Side-chain changes in an antibody Fv directed at taurine–pyruvate aminotransferase

The surface covered by the binder was a largely helical patch on taurine–pyruvate aminotransferase from Pseudomonadota, where valines lay among acidic and basic side chains beside a loop. The binder was an antibody Fv. All structures and binding effects were predicted by computation, and none was measured experimentally.

Target sequence: MAIANLKALRDENHVTNVRDNTGPYLQKTLREVFDNHPLIGEVQGTGLVAALQFAEDKSTRRRFANENELAWRCRTIGFEEGVIIRSTLGRMIMAPALIAGRSELDELVEKTKRAIDRTAKEAGLL

Starting Fv: VH: QVQLVQSGAEVKKPGASVKVSCKASGYTFTSDNIHWVRQAPGQGLEWMGYINPKDGSTKYNEKFKGKATMTSDTSASTAYMELSSLRSDDTAVYYCARNPAFYGRADYWGQGTTVTVSS VL: DIVMTQSPSTLSASVGDRVTITCKASQSTKWFLAWYQQKPGKAPKLLISDAKTLQSGVPSRFSGSGSGTEFTLTISSLQPDDFATYFCQQYRNRVVTFGQGTKLEIK

Modelled complex:
């Protein structure tokens, strides 16, 4: 009873922290960085799960013909930058650990932006 | 090639006004904000504000509200900054700079326009 | 507003020296910091964006580091062309602020 109660309280603290602190922080930080980025058409997600959709034309939301290749290359460059981001259907997907704090989230977003910008420069898009 | 070309130097008396132009080329003028930055002689850089040419919206550094007026003419791809009620401490070089639509840093700068206010 | 304070105000150095210029912010700017070089009578030139990203055409002897409230511009081996004034600029939020500048002079 006591051990199960302590474990439940710890898990609820992490969930509450994500709901009230780190989730909103990540979502706000991503929009601060990418809402005006010329090659990111949409910022999607909630809590500590997020996706960044590549777009060739942000205003019309037209996607790149090679969006899967672009996203795959961005994943590879992300690895070089020290960030784990997944690629699927022209999106970069992140799901940091539940225990991540604000400084770790800043680092995640910074490295993701560097990976996106390096990918774009390599492809002649920036 | 992105270029910002500014109007020439101006010499004005106190109380006059001046309108500095900044003609943009090599990109879609309405896609990025135009920022204005001043530099008094021997001094650092001071941000004055920006205009969004797409909708004409502006944001001013509080210090320059009432002093500076920023406008643009999209058909001429030109941004303008007018300074009113000039004083000797308005003597400076005034730069326009392109700031990409996402909150970034100025990647292209005009050559500067020297405004000298003397009696 | 976020106040940016540079140090030193003036730096004397010789060709070949490693030099370091520091920029301190009154509030966190995350990584939203740029470095500019300005020579007399010329417009500023962008060197580094997002604290660490070198702009195209900028020599690799320039580097940036830091995040949050403390940032550093380093020139690893000073060349004659590097004697200029250097400014940092924060751009987190819609209000832009510059550091007061660091003049790098030949010793």
């Amino acid at each position: 009873m006591a051990i199960a109660n302590l474990k439940a309280l710890r898990d609820e603290n992490h969930v509450t922290n994500v709901r009230d602190n780190t989730g909103p922080y990540l979502q706000k930080t991503l929009r601060e960085v990418f809402d005006n980025h010329p090659l990111i058409g949409e910022v999607q997600g909630t809590g500590l799960v997020a996706a960044l959709q590549f777009a060739e034309d942000k205003s019309t939301r037209r996607r790149f013909a090679n969006e899967n290749e672009l996203a795959w290359r961005c994943r590879t460059i992300g690895f070089e930058e020290g960030v784990i981001i997944r690629s699927t259907l022209g999106r970069m997907i992140m799901a940091p650990a539940l225990i991540a704090g604000r400084s770790e989230l800043d680092e995640l977003v910074e490295k993701t932006k560097r990976a996106i910008d390096r990918t774009a420069k390599e492809a002649g898009l920036l | 090639q992105v270029q910002l070309v500014q109007s020439g130097a101006e010499v004005k008396k106190p109380g006059a006004s001046v309108k500095v132009s900044c003609k943009a080329s090599g990109y879609t003028f309405t896609s990025d904000n135009i920022h204005w930055v001043r530099q008094a002689p021997g001094q650092g850089l001071e941000w004055m504000g920006y205009i969004n040419p797409k909708d004409g919206s502006t944001k001013y550094n509080e210090k320059f509200k009432g002093k500076a007026t920023m406008t643009s003419d999209t058909s001429a791809s030109t941004a303008y900054m007018e300074l009113s009620s000039l004083r000797s401490d308005d003597t400076a070089v005034y730069y326009c700079a392109r700031n990409p639509a996402f909150y970034g840093r100025a990647d292209y700068w005009g050559q500067g326009t020297t405004v000298t206010v003397s009696s | 507003d976020i106040v940016m304070t540079q140090s030193p105000s003036t730096l004397s150095a010789s060709v070949g020296d490693r030099v370091t210029i520091t920029c301190k912010a009154s509030q966190s700017t995350k990584w939203f910091l740029a470095w500019y070089q300005q020579k007399p009578g010329k417009a500023p030139k962008l060197l580094i964006s997002d604290a660490k990203t070198l702009q195209s055409g900028v020599p690799s002897r320039f580097s940036g580091s830091g995040s949050g409230t403390e940032f550093t511009l380093t020139i690893s081996s000073l060349q004659p062309d590097d004697f200029a004034t250097y400014f940092c600029q924060q751009y987190r939020n819609r209000v832009v602020t510059f550091g007061q500048g660091t003049k790098l002079e030949i010793k």

Binder residues are labelled VH or VL and numbered sequentially along each chain, without an antibody numbering scheme; unlabelled residues belong to the target. Each design was made from the current lead, initially the starting Fv, and compared with it.

The first design put phenylalanine in place of VH Tyr103 and isoleucine in place of both VL Lys30 and VL Tyr91. The lysine had hydrogen-bonded to Tyr25 and formed a salt bridge with Asp106, whereas VH Tyr103 only grazed Asn36 and VL Tyr91 had no stable contact. The combination was predicted to be strongly deleterious, and no reliable complex emerged. Loss of the lysine's polar contacts was one possible cause.

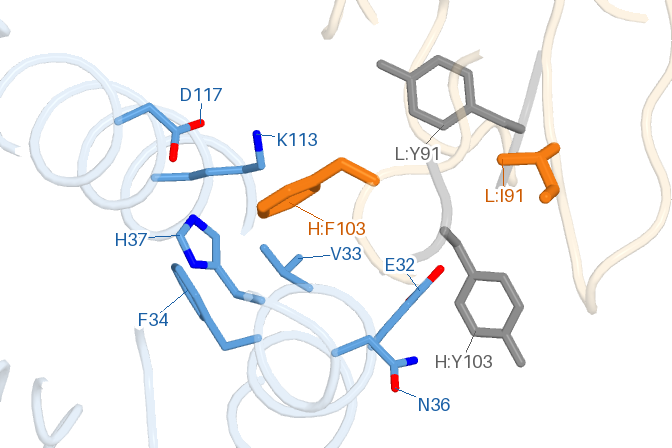
Phenylalanine in place of VH Tyr103 and isoleucine in place of VL Tyr91, overlaid on the earlier pose, with old side chains gray, new ones orange and target residues, including Glu32, Asn36 and Lys113, blue. Each close-up shows one of several predicted models, with close polar atoms joined by dashes; some don't hold up in repeat predictions, and the text doesn't count them.

Leucine was next tried in place of VL Phe32, which rested against Glu32 and Val33, with threonine in place of VL Ser56, which brushed Lys121. This design was less likely to bind, by the model. Its contacts were uncertain, but leucine may have covered the helix less well than a flat ring.

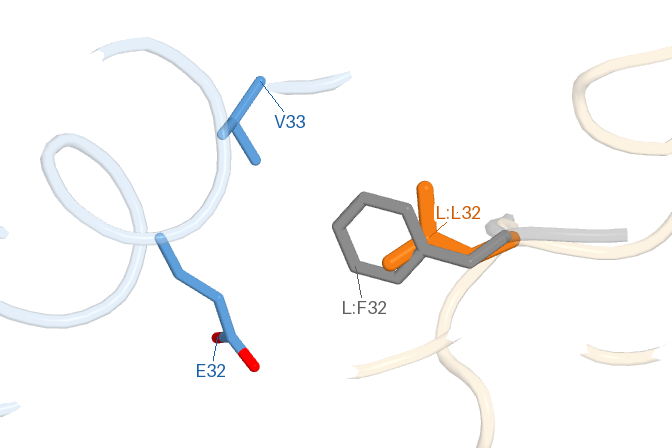
Leucine in place of VL Phe32, beside target Glu32 and Val33.

The same positions then received tyrosine in place of VL Phe32 and glutamine in place of VL Ser56. The modelled interface deteriorated sharply, leaving no dependable binding arrangement. Tyrosine adds only a hydroxyl, which might have been costly to bury near Val33, although the glutamine could have contributed.

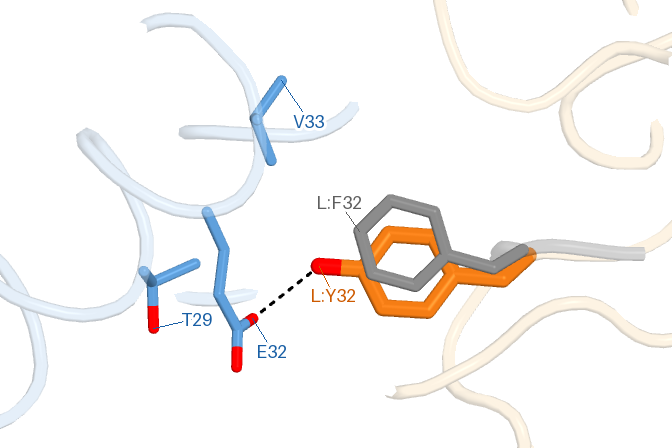
Tyrosine in place of VL Phe32, with target Thr29, Glu32 and Val33.

Another design combined tyrosine in place of VL Trp31, lysine in place of VL Asp50 and aspartate in place of the peripheral VL Ser56. The tryptophan had lain across Val33, Asp106, Val109 and Glu110, while VL Asp50 paired with Lys113 near the like-charged Asp117. Much weaker binding was predicted. The Fv could not be placed reliably, perhaps because the charge reversal turned attraction to Lys113 into repulsion.

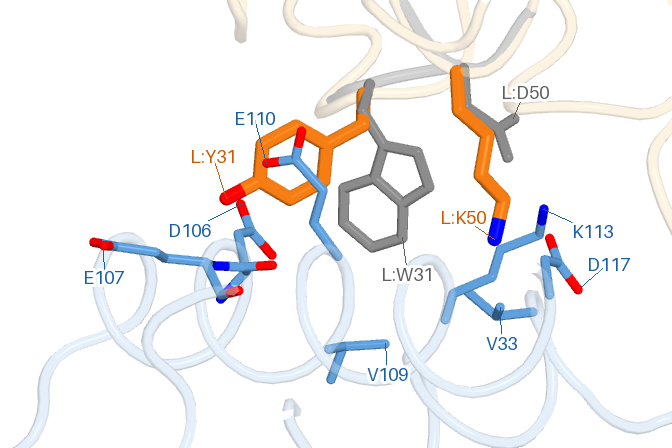
Tyrosine in place of VL Trp31 and lysine in place of VL Asp50, overlaid on the earlier pose near target Val109, Glu110, Lys113 and Asp117.

Tyrosine in place of both VL Asp50 and VL Lys52 was accompanied by tryptophan in place of VL Thr53. Beside the aspartate's bridge to Lys113, the lysine had lightly touched Glu110 and Arg114, and the threonine Arg114. These changes were predicted to be very harmful and gave no trustworthy geometry. The lost salt bridge and crowding by the aromatic rings were both plausible reasons.

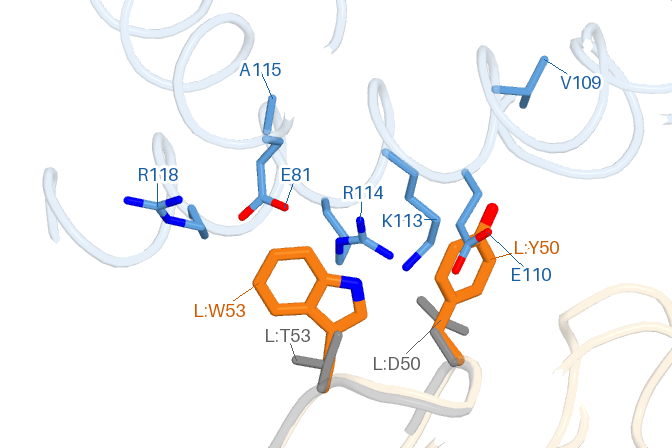
Tyrosine in place of VL Asp50 and tryptophan in place of VL Thr53, overlaid on the earlier pose near target Glu110, Lys113 and Arg114.

Glycine was introduced in place of VL Lys30, the partner of Tyr25 and Asp106, and histidine in place of VL Phe32, which met Glu32 and Val33. By the model, binding became far less likely, and new contacts could not be assigned. Removing one side chain while making the other more polar probably weakened packing.

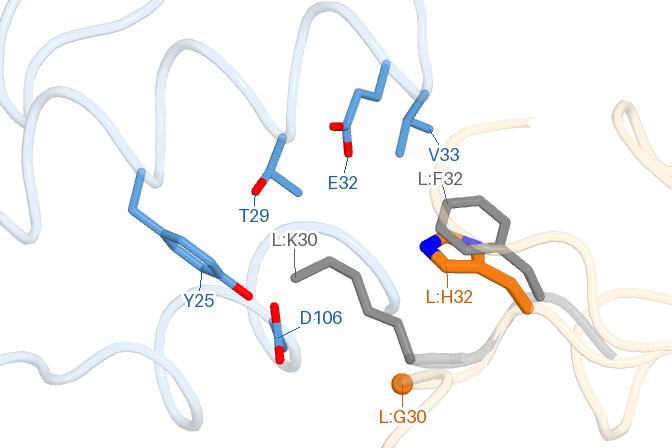
Glycine in place of VL Lys30 and histidine in place of VL Phe32, with target Tyr25, Glu32, Val33 and Asp106.

The next design carried lysine in place of VH Ala101, which had no persistent contact, and phenylalanine in place of VL Trp31, which spanned Val33, Asp106, Val109 and Glu110. The pair was predicted to be beneficial, and this became the current lead. VH Lys101 found no steady partner, while VL Phe31 kept the tryptophan's contacts except Asp106. Nearby, VL Lys30 exchanged its salt bridge with Asp106 for one with Glu32, hydrogen-bonded to Thr29 and settled against Tyr25. The smaller ring may have permitted this rearrangement while still covering the valines, though its effect was not isolated.

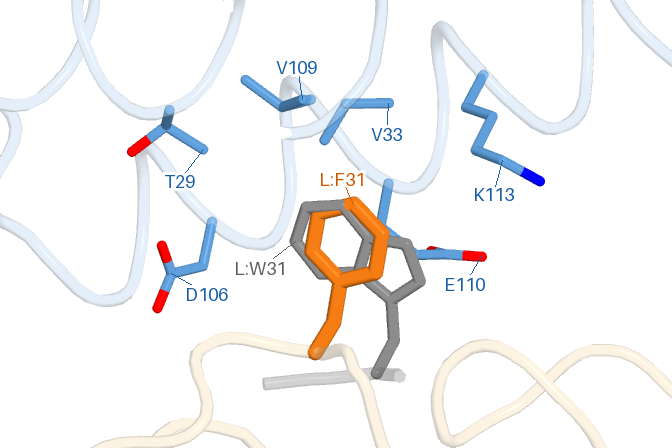
Phenylalanine in place of VL Trp31, among target Val33, Asp106, Val109 and Glu110.

Phenylalanine in place of VL Ser28, which skimmed Tyr25, was then paired with aspartate in place of VL Arg92, which formed a salt bridge with Glu32 close to the like-charged Lys28. The predicted effect was severely deleterious. No reliable structure was available, but an acid facing Glu32 would probably have been repelled.

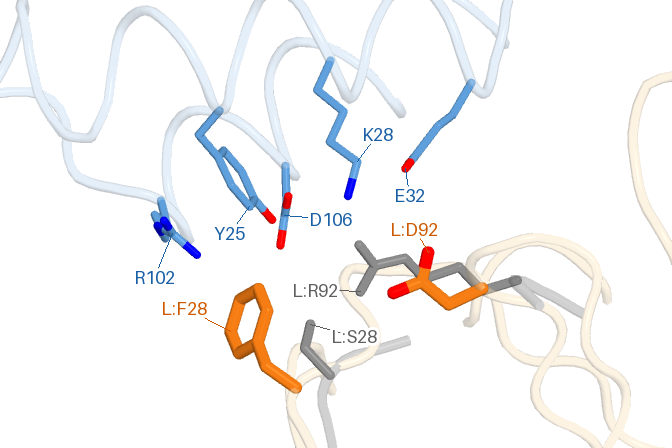
Phenylalanine in place of VL Ser28 and aspartate in place of VL Arg92, with target Tyr25, Lys28 and Glu32.

Methionine in place of VL Phe31 and glycine in place of VL Arg92 altered both the ring over Val33, Val109 and Glu110 and a partner of Glu32. This Fv was predicted to bind much more weakly, with no well-defined orientation. Glycine could not keep the salt bridge, and flexible methionine may have been a poor substitute for a rigid ring.

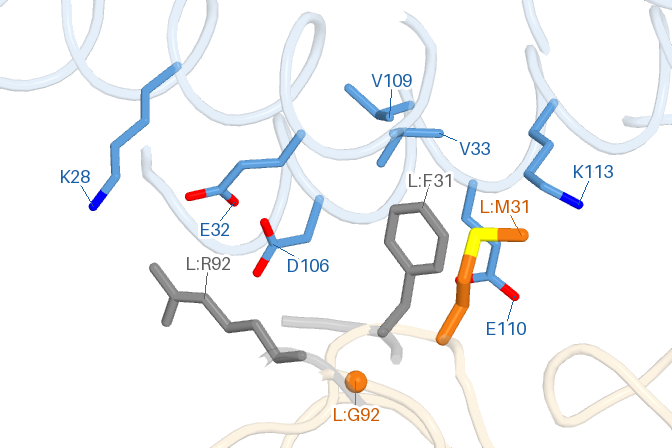
Methionine in place of VL Phe31 and glycine in place of VL Arg92, with target Glu32, Val33, Val109 and Glu110.

Histidine was put in place of VH Tyr103, then resting on Lys113, and arginine in place of VL Lys52, which scarcely reached Glu110 and Arg114. The modelled interface improved, and both changes were carried forward. The histidine retained the contact with Lys113. The arginine formed salt bridges with Glu81 and Glu110 and lay against Glu110 and Arg114. Its broad guanidinium group plausibly engaged the acids well enough to offset the positive charge of Arg114, although the histidine may also have helped.

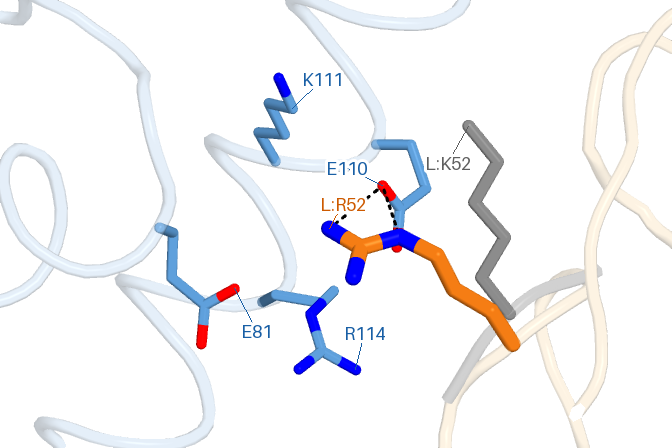
Arginine in place of VL Lys52, with target Glu81, Glu110 and Arg114.

A further design had leucine in place of VL Lys30, lysine in place of VL Asn93 and isoleucine in place of VL Val95. The old lysine had contacted Tyr25, Thr29, Glu32 and Asp106; the asparagine had grazed Glu32, and the valine had no regular partner. Tighter binding was predicted, making this the current lead. VL Leu30 leaned on Thr29, while the other new residues made no lasting contact. VH His103 now reached Glu32 and VL Phe31 reached Lys113, but packing was lost between VL Phe32 and Glu32, VL Asp50 and Lys113, and VL Arg52 and Glu110. With the lysine's polar bonds also gone, the contacts did not readily explain the gain.

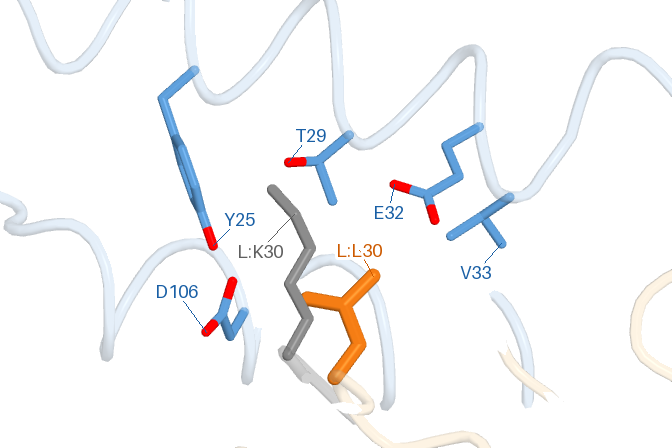
Leucine in place of VL Lys30, with target Tyr25, Thr29, Glu32 and Asp106.

Glycine in place of VH Phe102, which lay against Asn36, was combined with valine in place of VL Thr53, which hydrogen-bonded to Arg114. Together they were predicted to be harmful. The glycine made a backbone-to-backbone hydrogen bond with Asn36, the valine rested on Arg114, and VL Arg92 gained packing against Glu32. However, VH His103 lost Glu32 and VL Leu30 lost Thr29, suggesting that the ring had helped seat the wider interface.

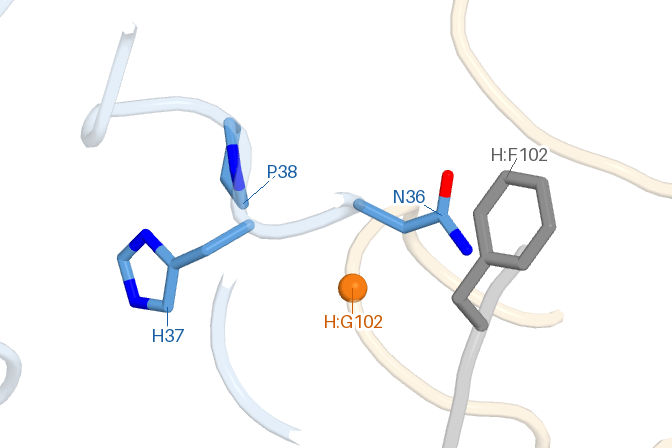
Glycine in place of VH Phe102, beside target Asn36, His37 and Pro38.

The following design used glycine in place of VL Leu30, which touched Thr29, and histidine in place of VL Arg52, which bridged to Glu110 and lay along Arg114. The model made binding much less likely and offered no credible complex. Glycine presumably gave up the packing, while histidine, shorter and mostly uncharged, was unlikely to sustain the salt bridge.

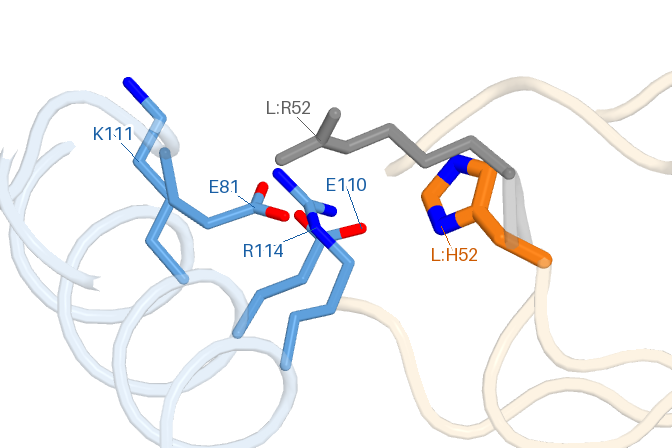
Histidine in place of VL Arg52, with target Glu81, Glu110 and Arg114.

Asparagine in place of VH Phe102 and alanine in place of VL Phe31 changed, respectively, the ring on Asn36 and the ring over Val33, Val109, Glu110 and Lys113. The modelled interface deteriorated greatly, and its geometry became uncertain. Alanine was probably too small to cover the valines, though either change could have mattered.

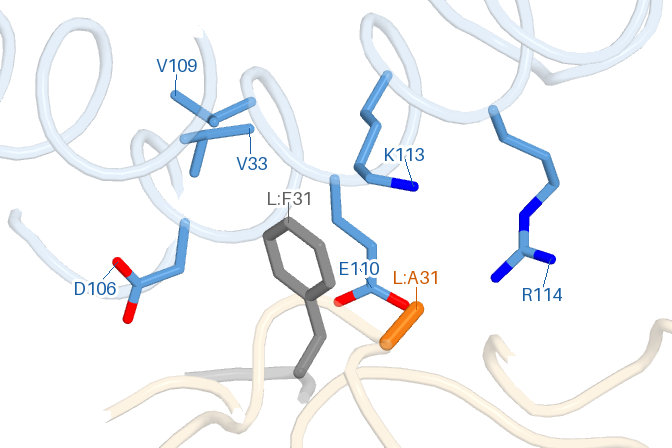
Alanine in place of VL Phe31, with target Val33, Val109, Glu110 and Lys113.

Valine in place of VL Thr53, the hydrogen-bond partner of Arg114, was tried again, now with tyrosine in place of VH Asp32, which had no stable contact. This pairing was predicted to be helpful and became the current lead. The valine again lay against Arg114, while the tyrosine did not steadily engage the target. Valine thus seemed at least tolerated, implicating the glycine in its earlier pairing, but the source of the gain remained unresolved.

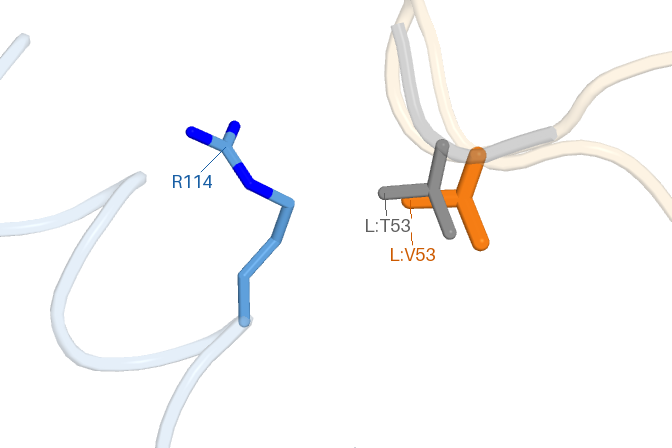
Valine in place of VL Thr53, beside target Arg114.

Valine was also examined in place of VL Leu30, now touching Thr29 and Asp106, with lysine in place of VL Arg52, the partner of Glu110 and Arg114. The design was predicted to bind far more weakly, and its contacts could not be trusted. Both changes preserved chemical class, so reach and shape probably mattered at one or both positions.

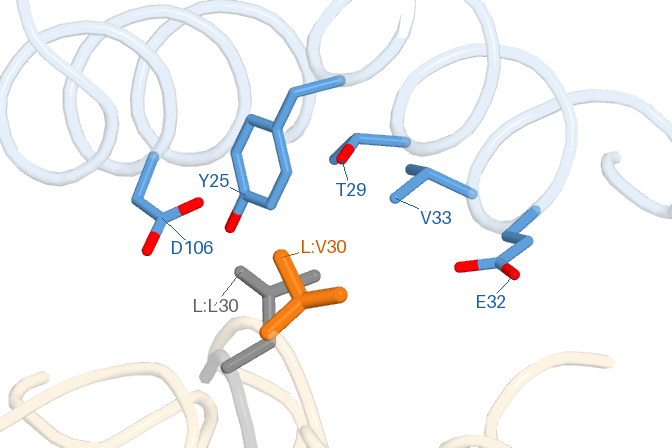
Valine in place of VL Leu30, with target Tyr25, Thr29 and Asp106.

Tyrosine in place of VH Asn33 and aspartate in place of VH Lys54 changed residues without consistent target contacts. The result was predicted to be essentially neutral, and the current lead was retained. Neither new side chain found a steady partner, which probably explained the lack of effect.

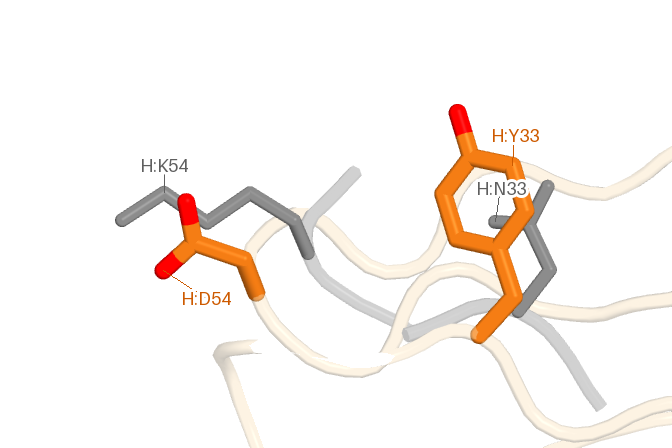
Tyrosine in place of VH Asn33 and aspartate in place of VH Lys54, with no target residue near enough to be drawn.

The best design overall carried VH Tyr32, Lys101 and His103, together with VL Leu30, Phe31, Arg52, Val53, Lys93 and Ile95. Its interface was modelled with confidence, and it was predicted to be far more likely to bind than the starting Fv.

Final Fv: VH: QVQLVQSGAEVKKPGASVKVSCKASGYTFTSYNIHWVRQAPGQGLEWMGYINPKDGSTKYNEKFKGKATMTSDTSASTAYMELSSLRSDDTAVYYCARNPKFHGRADYWGQGTTVTVSS VL: DIVMTQSPSTLSASVGDRVTITCKASQSTLFFLAWYQQKPGKAPKLLISDARVLQSGVPSRFSGSGSGTEFTLTISSLQPDDFATYFCQQYRKRIVTFGQGTKLEIK

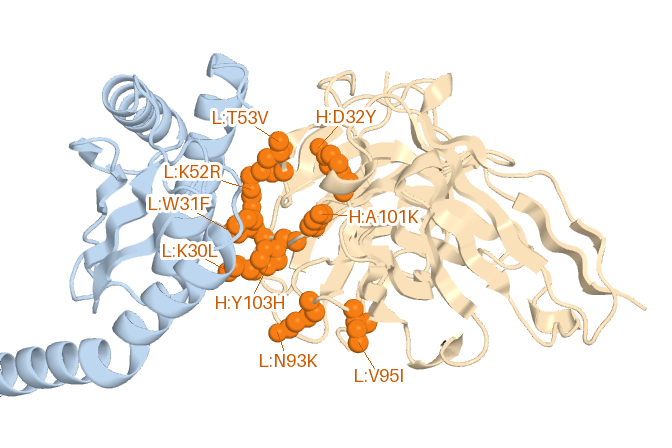
The whole final complex, with the target pale blue, the binder pale orange and side chains that differ from the start as orange spheres.

Because changes always came in groups, the preferences at single positions remained inferences. The predictions favored an interface carried mainly by VL, with a hydrophobic centre: VL Phe31 over Val33 and Val109, VL Phe32 against Val33, and VL Leu30 reaching Thr29 and Asp106. Around it they favored complementary charges, pairing VL Asp50 with Lys113, VL Arg52 with Glu110 and VL Arg92 with Glu32. The small VL Val53 on Arg114 and the rings of VH Phe102 on Asn36 and VH His103 on Glu32 completed the site. They disfavored designs that removed or reversed those charges, cut contacting side chains down to glycine or alanine, put a β-branched residue at VL position 30, or brought polar rings or non-aromatic side chains to VL positions 31 and 32.